How does a small protein grip a surface where acidic side chains sit among exposed aromatic rings, beside a loop that offers its backbone for hydrogen bonds? That is the problem posed by this site on the ribosomal silencing factor RsfS from Pseudomonadota.

Target sequence: MNLVTEALDDLKGVNPVTLDVRELSNVMDYLIICSGTSSRHVKSLADNVSRMSKAAGHMPMGVEGEDAGEWVLVDLGDVVVHVMQPATRDFYDLERLWVPGAASRDESADDTADNGPD

Starting minibinder, 91 residues: SPFRIIYEERMSSKVEIRQGMVRLKDILEKYPRLGYSLASASVLEEEGDTKTFTQIFRFTNKNGDVVVVEFTIISEGDEASGSLRVFFRRN

Backbone model:
């Protein structure tokens, strides 16, 4: 986990946030979200996370989205890293969706949710 | 108009669920490219004998068509299962 934040800081990742998601599920421990200012910056941040984790003996299980450079996901098992351009980060707002107790925050789903499939 | 399922994937392990996050990402990126806007994103949590965590994304386009993406993780002890479902409703 410290290696990931170091890898992001080394390349001047923007607004890194670490979320402890263990209360939400048992699938992973931490979700890390960071912005890159351009497609190239996003790719460099994600690549550095992968390389530093591999060098420390934590083989990445997958890296997805490198081609577009808008949103790259790095799966490290217990840690999942999202590197996103700011507009993409704001658009999806993953940080709000991975907060314990977020269930009380479905206000935007009032009329549009329509009580579809349960 | 009723919703119908246009995609469904079940996941039976923690690894499969993390792989499902990749497919969720692909789906979430697909609909903006098809002219949809993200109208809402929400979370449902249930806790009992198992812990259920669901993310729901609602996309709409200029024709009024609706896509709902539902990603669910069910946790019990050291085990996990889940699903990724996409629902469609034509305007």
């Amino acid at each position: 986990m410290n290696l990931v934040t170091e890898a992001l800081d080394d390349l001047k990742g923007v607004n890194p946030v670490t979320l402890d998601v263990r209360e939400l599920s048992n699938v992973m421990d931490y979700l890390i979200i960071c912005s890159g200012t351009s497609s190239r910056h996003v790719k460099s941040l994600a690549d550095n996370v992968s390389r530093m984790s591999k060098a420390a003996g934590h083989m990445p299980m997958g890296v997805e989205g490198e081609d577009a450079g808008e949103w790259v996901l790095v799966d490290l098992g217990d840690v999942v890293v999202h590197v996103m351009q700011p507009a993409t980060r704001d658009f999806y707002d993953l940080e709000r969706l991975w907060v314990p107790g977020a269930a009380s925050r479905d206000e935007s789903a009032d009329d549009t949710a329509d009580n579809g499939p349960d | 108009s009723p919703f119908r399922i246009i995609y469904e994937e079940r996941m039976s392990s923690k690894v499969e669920i993390r792989q499902g996050m990749v497919r969720l990402k692909d789906i979430l990126e697909k609909y903006p490219r098809l002219g949809y806007s993200l109208a809402s994103a929400s979370v449902l949590e249930e806790e009992g004998d198992t812990k259920t965590f669901t993310q729901i994304f609602r996309f709409t386009n200029k024709n009024g068509d609706v896509v709902v993406v539902e990603f669910t993780i069910i946790s019990e002890g050291d085990e996990a299962s889940g699903s990724l479902r996409v629902f469609f409703r034509r305007n």

Every structure and binding effect here, however believable, is computed rather than measured. Each step substitutes binder residues in the running best, initially the starting design, and is judged against it.

What happens with Pro32Glu and Lys51Tyr together? Pro32, in the first helix, rests on the target's Phe91. Lys51, in the third strand, touches target Glu23 and Leu24 and hydrogen-bonds to the Glu23 backbone.

Prediction: The pair is expected to reduce affinity greatly and is dropped. Glu32 hydrogen-bonds to target Tyr92 but sits near target Glu70, while Tyr51 keeps only the Leu24 contact. Charge repulsion and the lost backbone bond could both contribute.

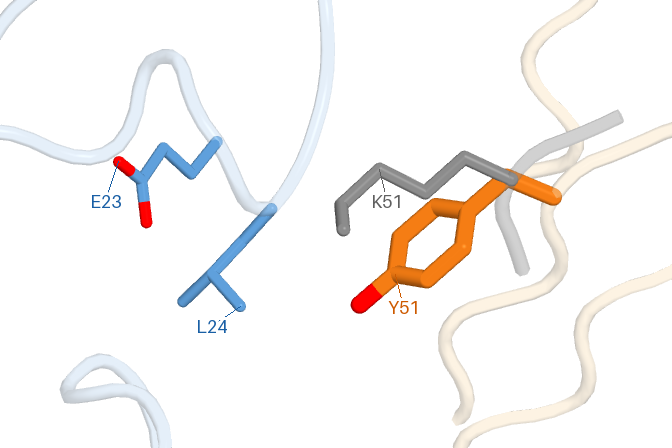
Lys51Tyr beside target Glu23 and Leu24, with the old side chain gray, the new one orange and target residues blue. These views use one predicted model apiece and draw its polar contacts as dashes; the text goes by what most predictions agree on, which may be fewer bonds.

What does Leu44Phe do? Leu44, in the second strand, has no lasting contact with the target.

Prediction: Predicted affinity is essentially unchanged, so leucine stays. The ring only grazes target Ser104, probably burying too little surface to matter.

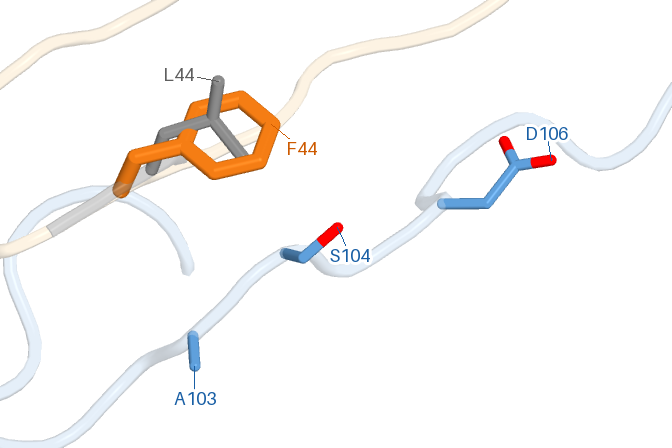
Leu44Phe with target Ala103, Ser104 and Asp106.

How does Leu28Glu fare? This helix leucine lies against the target's Trp71 and Tyr92, and its backbone hydrogen-bonds to the latter.

Prediction: Predicted affinity falls steeply, and Leu28 is retained. The variant cannot be placed reliably on the target, so its contacts are unknown. Burying a carboxylate among aromatic rings is likely to be costly.

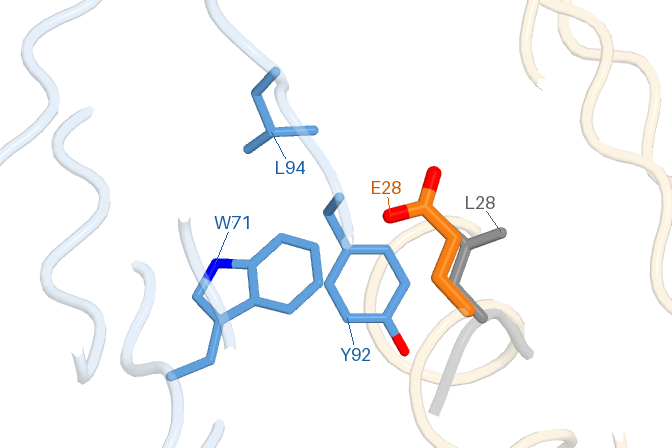
Leu28Glu with target Trp71, Tyr92 and Leu94.

What follows from Val22Arg with Gln55Phe? Val22, on the helix, meets target Glu64 and Leu73, and Gln55, in the third strand, meets target Trp98.

Prediction: A large fall in predicted affinity rules the pair out. Binder Arg22 adds a salt bridge to target Asp75 and Phe55 reaches target Leu97, but the binder's Phe53 loses Trp98 and its Ile73 loses target Ser25 and Val27. This step alone cannot apportion the blame.

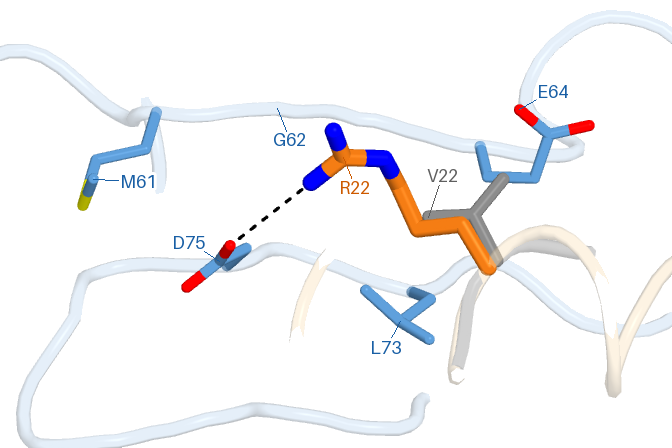
Val22Arg among target Met61, Gly62, Glu64, Leu73 and Asp75.

What about Ile17Leu with Asp78Ser? Ile17, on the helix, contacts target Val27, while Asp78, in a loop, just brushes target Asn26.

Prediction: Together they are expected to reduce affinity, and neither is kept. Both new residues make the same contacts as the old, which leaves the loss unexplained.

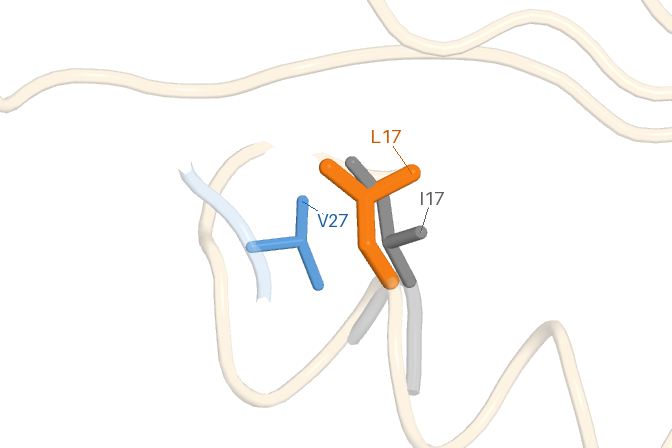
Ile17Leu next to target Val27.

What does Gln55Tyr do on its own, replacing the glutamine that lies against target Trp98?

Prediction: Predicted affinity falls sharply, so Gln55 remains. Tyr55 touches target Leu97 and Trp98, but the binder's Phe53 and Ile73 lose the same contacts as in the Phe55 variant. An aromatic ring here appears to disrupt neighboring packing, which may explain that earlier result too.

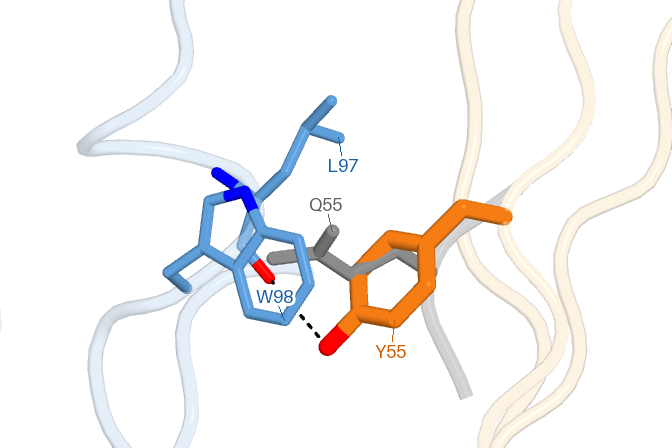
Gln55Tyr with target Leu97 and Trp98.

How do Leu38Gly and Phe57Ile act together? Leu38, in the second strand, contacts target Phe91, and Phe57, in the third, contacts target Leu97.

Prediction: Expected affinity holds about level, and the running best stands. Gly38 makes no stable contact, Ile57 still meets Leu97, and the binder shifts. Its Ala41 and Val43 leave Leu97 as its Ser40 and Ser42 engage it, so gains may offset losses.

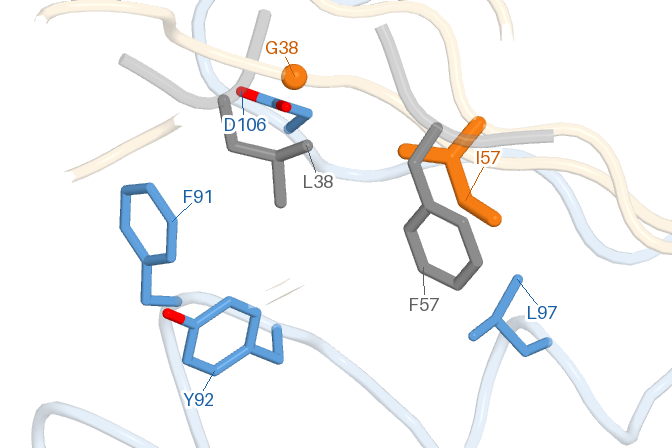
Leu38Gly and Phe57Ile with target Phe91, Tyr92, Leu97 and Asp106.

What is the effect of Arg18Glu with Val22Met? Arg18, on the helix, forms a salt bridge with target Asp75 and hydrogen-bonds to the backbone of target Val27. Val22 touches target Glu64 and Leu73.

Prediction: These substitutions are expected to reduce affinity severely and are discarded. No dependable bound arrangement emerges. Glutamate would face Asp75 with a like charge and could not donate the backbone bond, a plausible cause, though methionine may share responsibility.

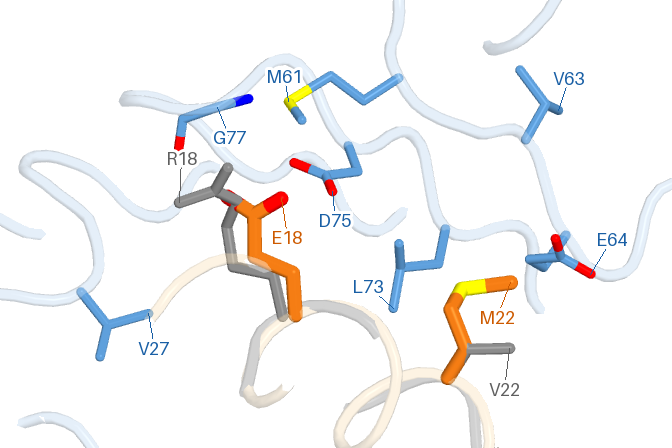
Arg18Glu and Val22Met laid onto the earlier design's pose, near target Val27, Glu64, Leu73 and Asp75.

What comes of Leu28Tyr with Ile73Asn? Leu28 sits against target Trp71 and Tyr92, and Ile73, in the fourth strand, against target Ser25 and Val27.

Prediction: Predicted affinity falls far, and both original residues stay. Tyr28 keeps the old contacts and adds target Leu94, while Asn73 trades its packing for a hydrogen bond to Ser25. Lost nonpolar contact or the bulkier ring could be responsible.

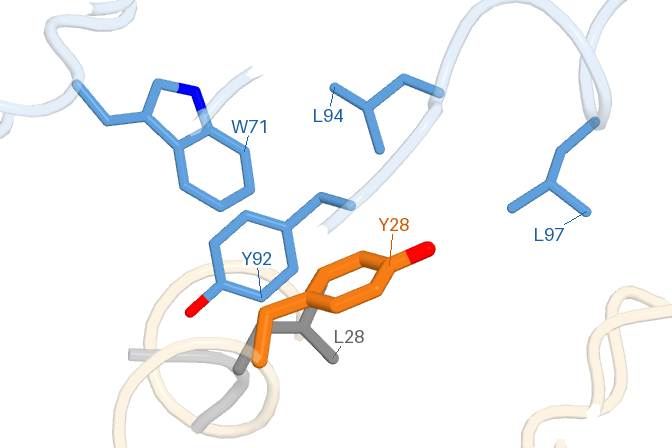
Leu28Tyr with target Trp71, Tyr92, Leu94 and Leu97.

How does Lys51Arg compare? The lysine lies along target Glu23 and Leu24, bonding to the Glu23 backbone.

Prediction: Little changes in predicted affinity, and the substitution is not adopted at this step. Arginine bonds to the backbones of the target's Arg22 and Glu23 and touches its Ser25, apparently an even exchange for the lysine's contacts.

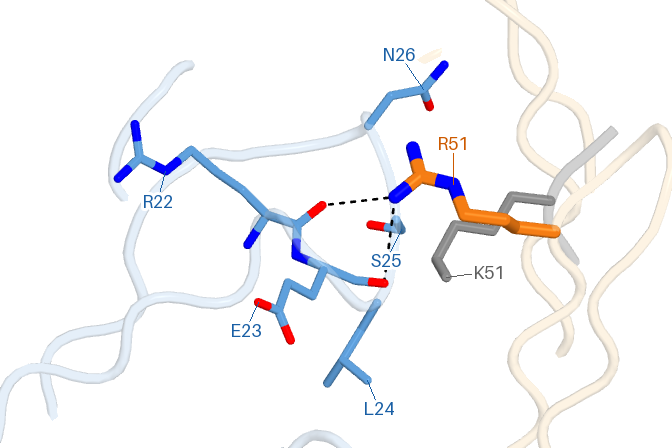
Lys51Arg beside the target loop from Arg22 to Asn26.

What does Ser40Glu bring? Ser40, in the second strand, touches target Ser108.

Prediction: Affinity is expected to stay much the same, so serine remains. Glu40 finds no consistent partner, suggesting that the Ser108 contact contributes little.

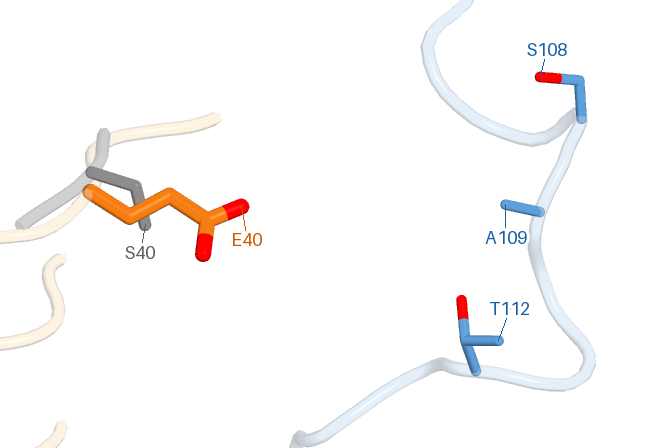
Ser40Glu with target Ser108, Ala109 and Thr112.

What if Val22Arg is paired with Lys51Arg? Val22 contacts target Glu64 and Leu73, and Lys51 contacts target Glu23 and Leu24.

Prediction: Predicted affinity rises, and this variant becomes the running best. Binder Arg22 keeps the valine's contacts and adds a salt bridge to target Asp75, while Arg51 again bonds to the loop backbone. Since Lys51Arg alone is neutral, the gain probably comes from Val22Arg, whose long side chain offers both packing and charge. That also points to Gln55Phe as the liability in the earlier pairing.

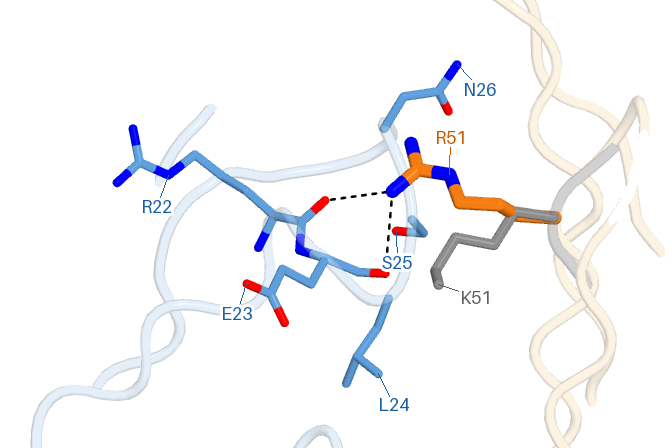
Lys51Arg, in the paired variant, with target Arg22 through Asn26.

What happens with Lys25Pro? This helix lysine stretches across target Glu64, Trp71, Val72 and Leu73 and hydrogen-bonds to the Trp71 backbone.

Prediction: Proline is expected to reduce affinity greatly and is rejected. It touches only Trp71 and Leu73, without the hydrogen bond. Lacking an amide hydrogen, it may also strain the helix.

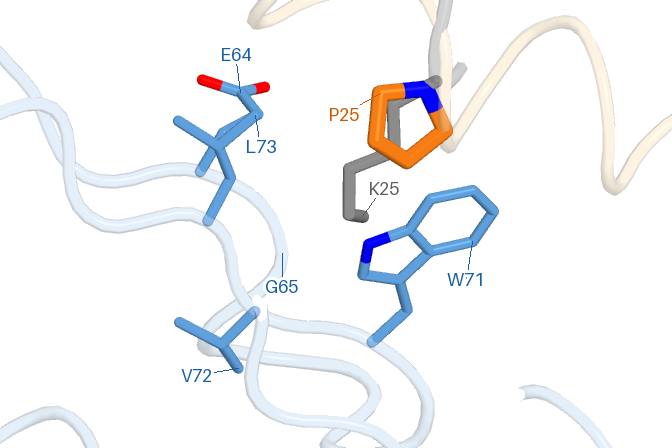
Lys25Pro with target Glu64, Gly65, Trp71, Val72 and Leu73.

How does Asp26Lys fare? Asp26, on the helix, sits close to the similarly charged Glu64 of the target.

Prediction: The charge reversal is expected to enhance affinity and joins the running best. Lys26 rests against Glu64 and forms a salt bridge with it, most likely turning a repulsion into an attraction.

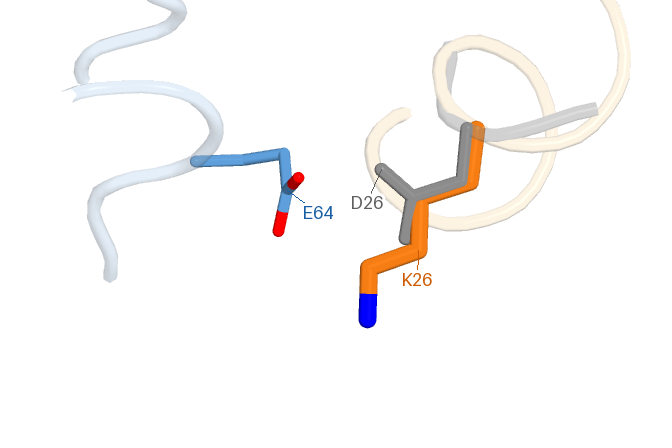
Asp26Lys beside target Glu64.

What does Ala41Glu do? Ala41, in the second strand, contacts target Leu97.

Prediction: Predicted affinity rises, and Glu41 is carried forward. It only skims target Arg96, Leu97 and Ser104, so its own contacts hardly explain the gain. The benefit may be indirect, since the binder's Ser40 gains hydrogen bonds to Arg96 and Ser104 and a contact with Leu97.

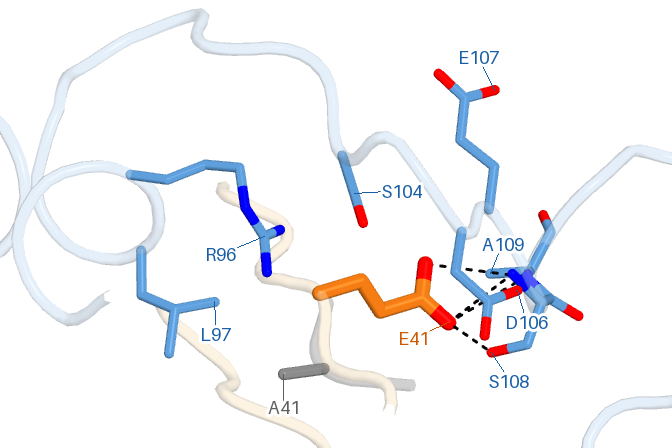
Ala41Glu with target Arg96, Leu97, Ser104 and Asp106 through Ala109.

How does Lys25Pro behave in this updated background? Lys25 has its earlier contacts and now also a salt bridge to target Glu64.

Prediction: Predicted affinity falls, though less steeply than before, and lysine stays. Proline again reaches only target Trp71 and Leu73, and the binder's Lys26 stops resting against Glu64. Both tests suggest that the lysine's reach, an undisturbed helix, or both are important.

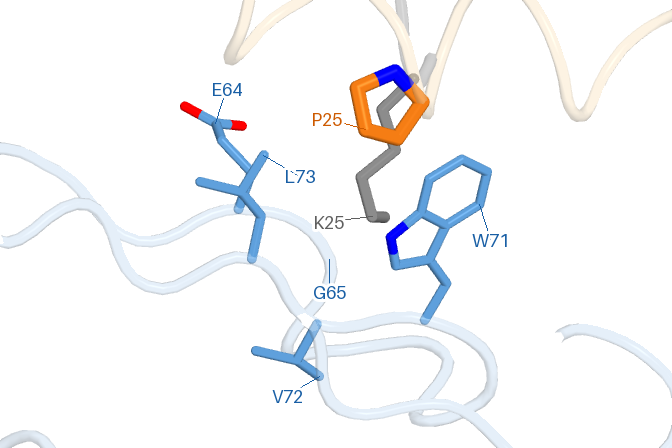
Lys25Pro in the updated background, with target Glu64, Trp71, Val72 and Leu73.

What is the effect of Glu79Asp? Glu79, in the fifth strand, hydrogen-bonds through its backbone to target Asn26.

Prediction: Predicted affinity barely moves, and glutamate is kept. Asp79 makes the same backbone bond, which presumably does not depend on side-chain length.

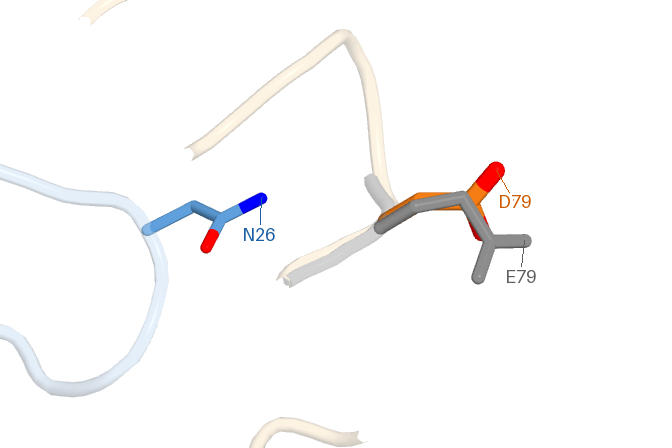
Glu79Asp next to target Asn26.

Which design is best overall? It carries Val22Arg, Asp26Lys, Ala41Glu and Lys51Arg. Its predicted affinity is far above that of the start, and its interface is modelled with confidence.

Final sequence: SPFRIIYEERMSSKVEIRQGMRRLKKILEKYPRLGYSLASESVLEEEGDTRTFTQIFRFTNKNGDVVVVEFTIISEGDEASGSLRVFFRRN

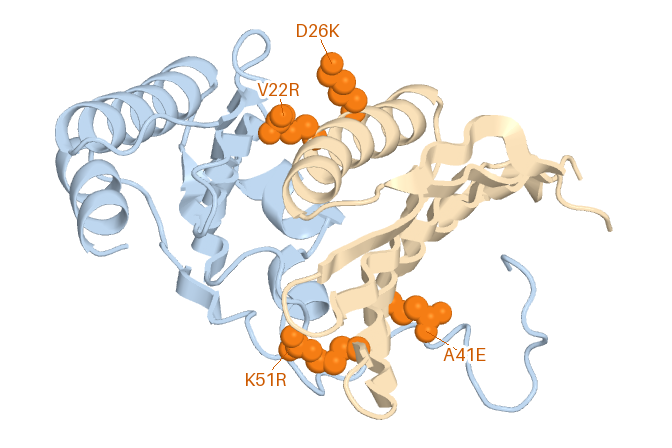
The whole final complex, with the target pale blue, the binder pale orange and side chains that differ from the start as orange spheres.

What does this target want from a binder? The predictions favor a helix that presents long, positively charged side chains to the target's acidic strands. The binder's Arg18 and Arg22 pair with target Asp75, and its Lys25 and Lys26 lie against target Glu64, with Arg18 and Lys25 also bonding to the target backbone. Beside these charges, the predictions favor leucine at binder position 28, near the target's aromatic rings.

On the binder's sheet, they favor glutamine at 55, which leaves Phe53 against target Trp98 and Ile73 against target Ser25 and Val27. Lysine or arginine suits position 51, where either can bond to the target loop, and glutamate is preferred to alanine at 41, perhaps indirectly. Binder positions 38, 40, 44, 57 and 79 tolerate the substitutions tried.

The predictions argue against proline at binder position 25, an acid at 26 or 28, and an aromatic ring at 55. Acids at 18 and 32, tyrosine at 51 and asparagine at 73 also look unfavorable, though each is tested only alongside another substitution.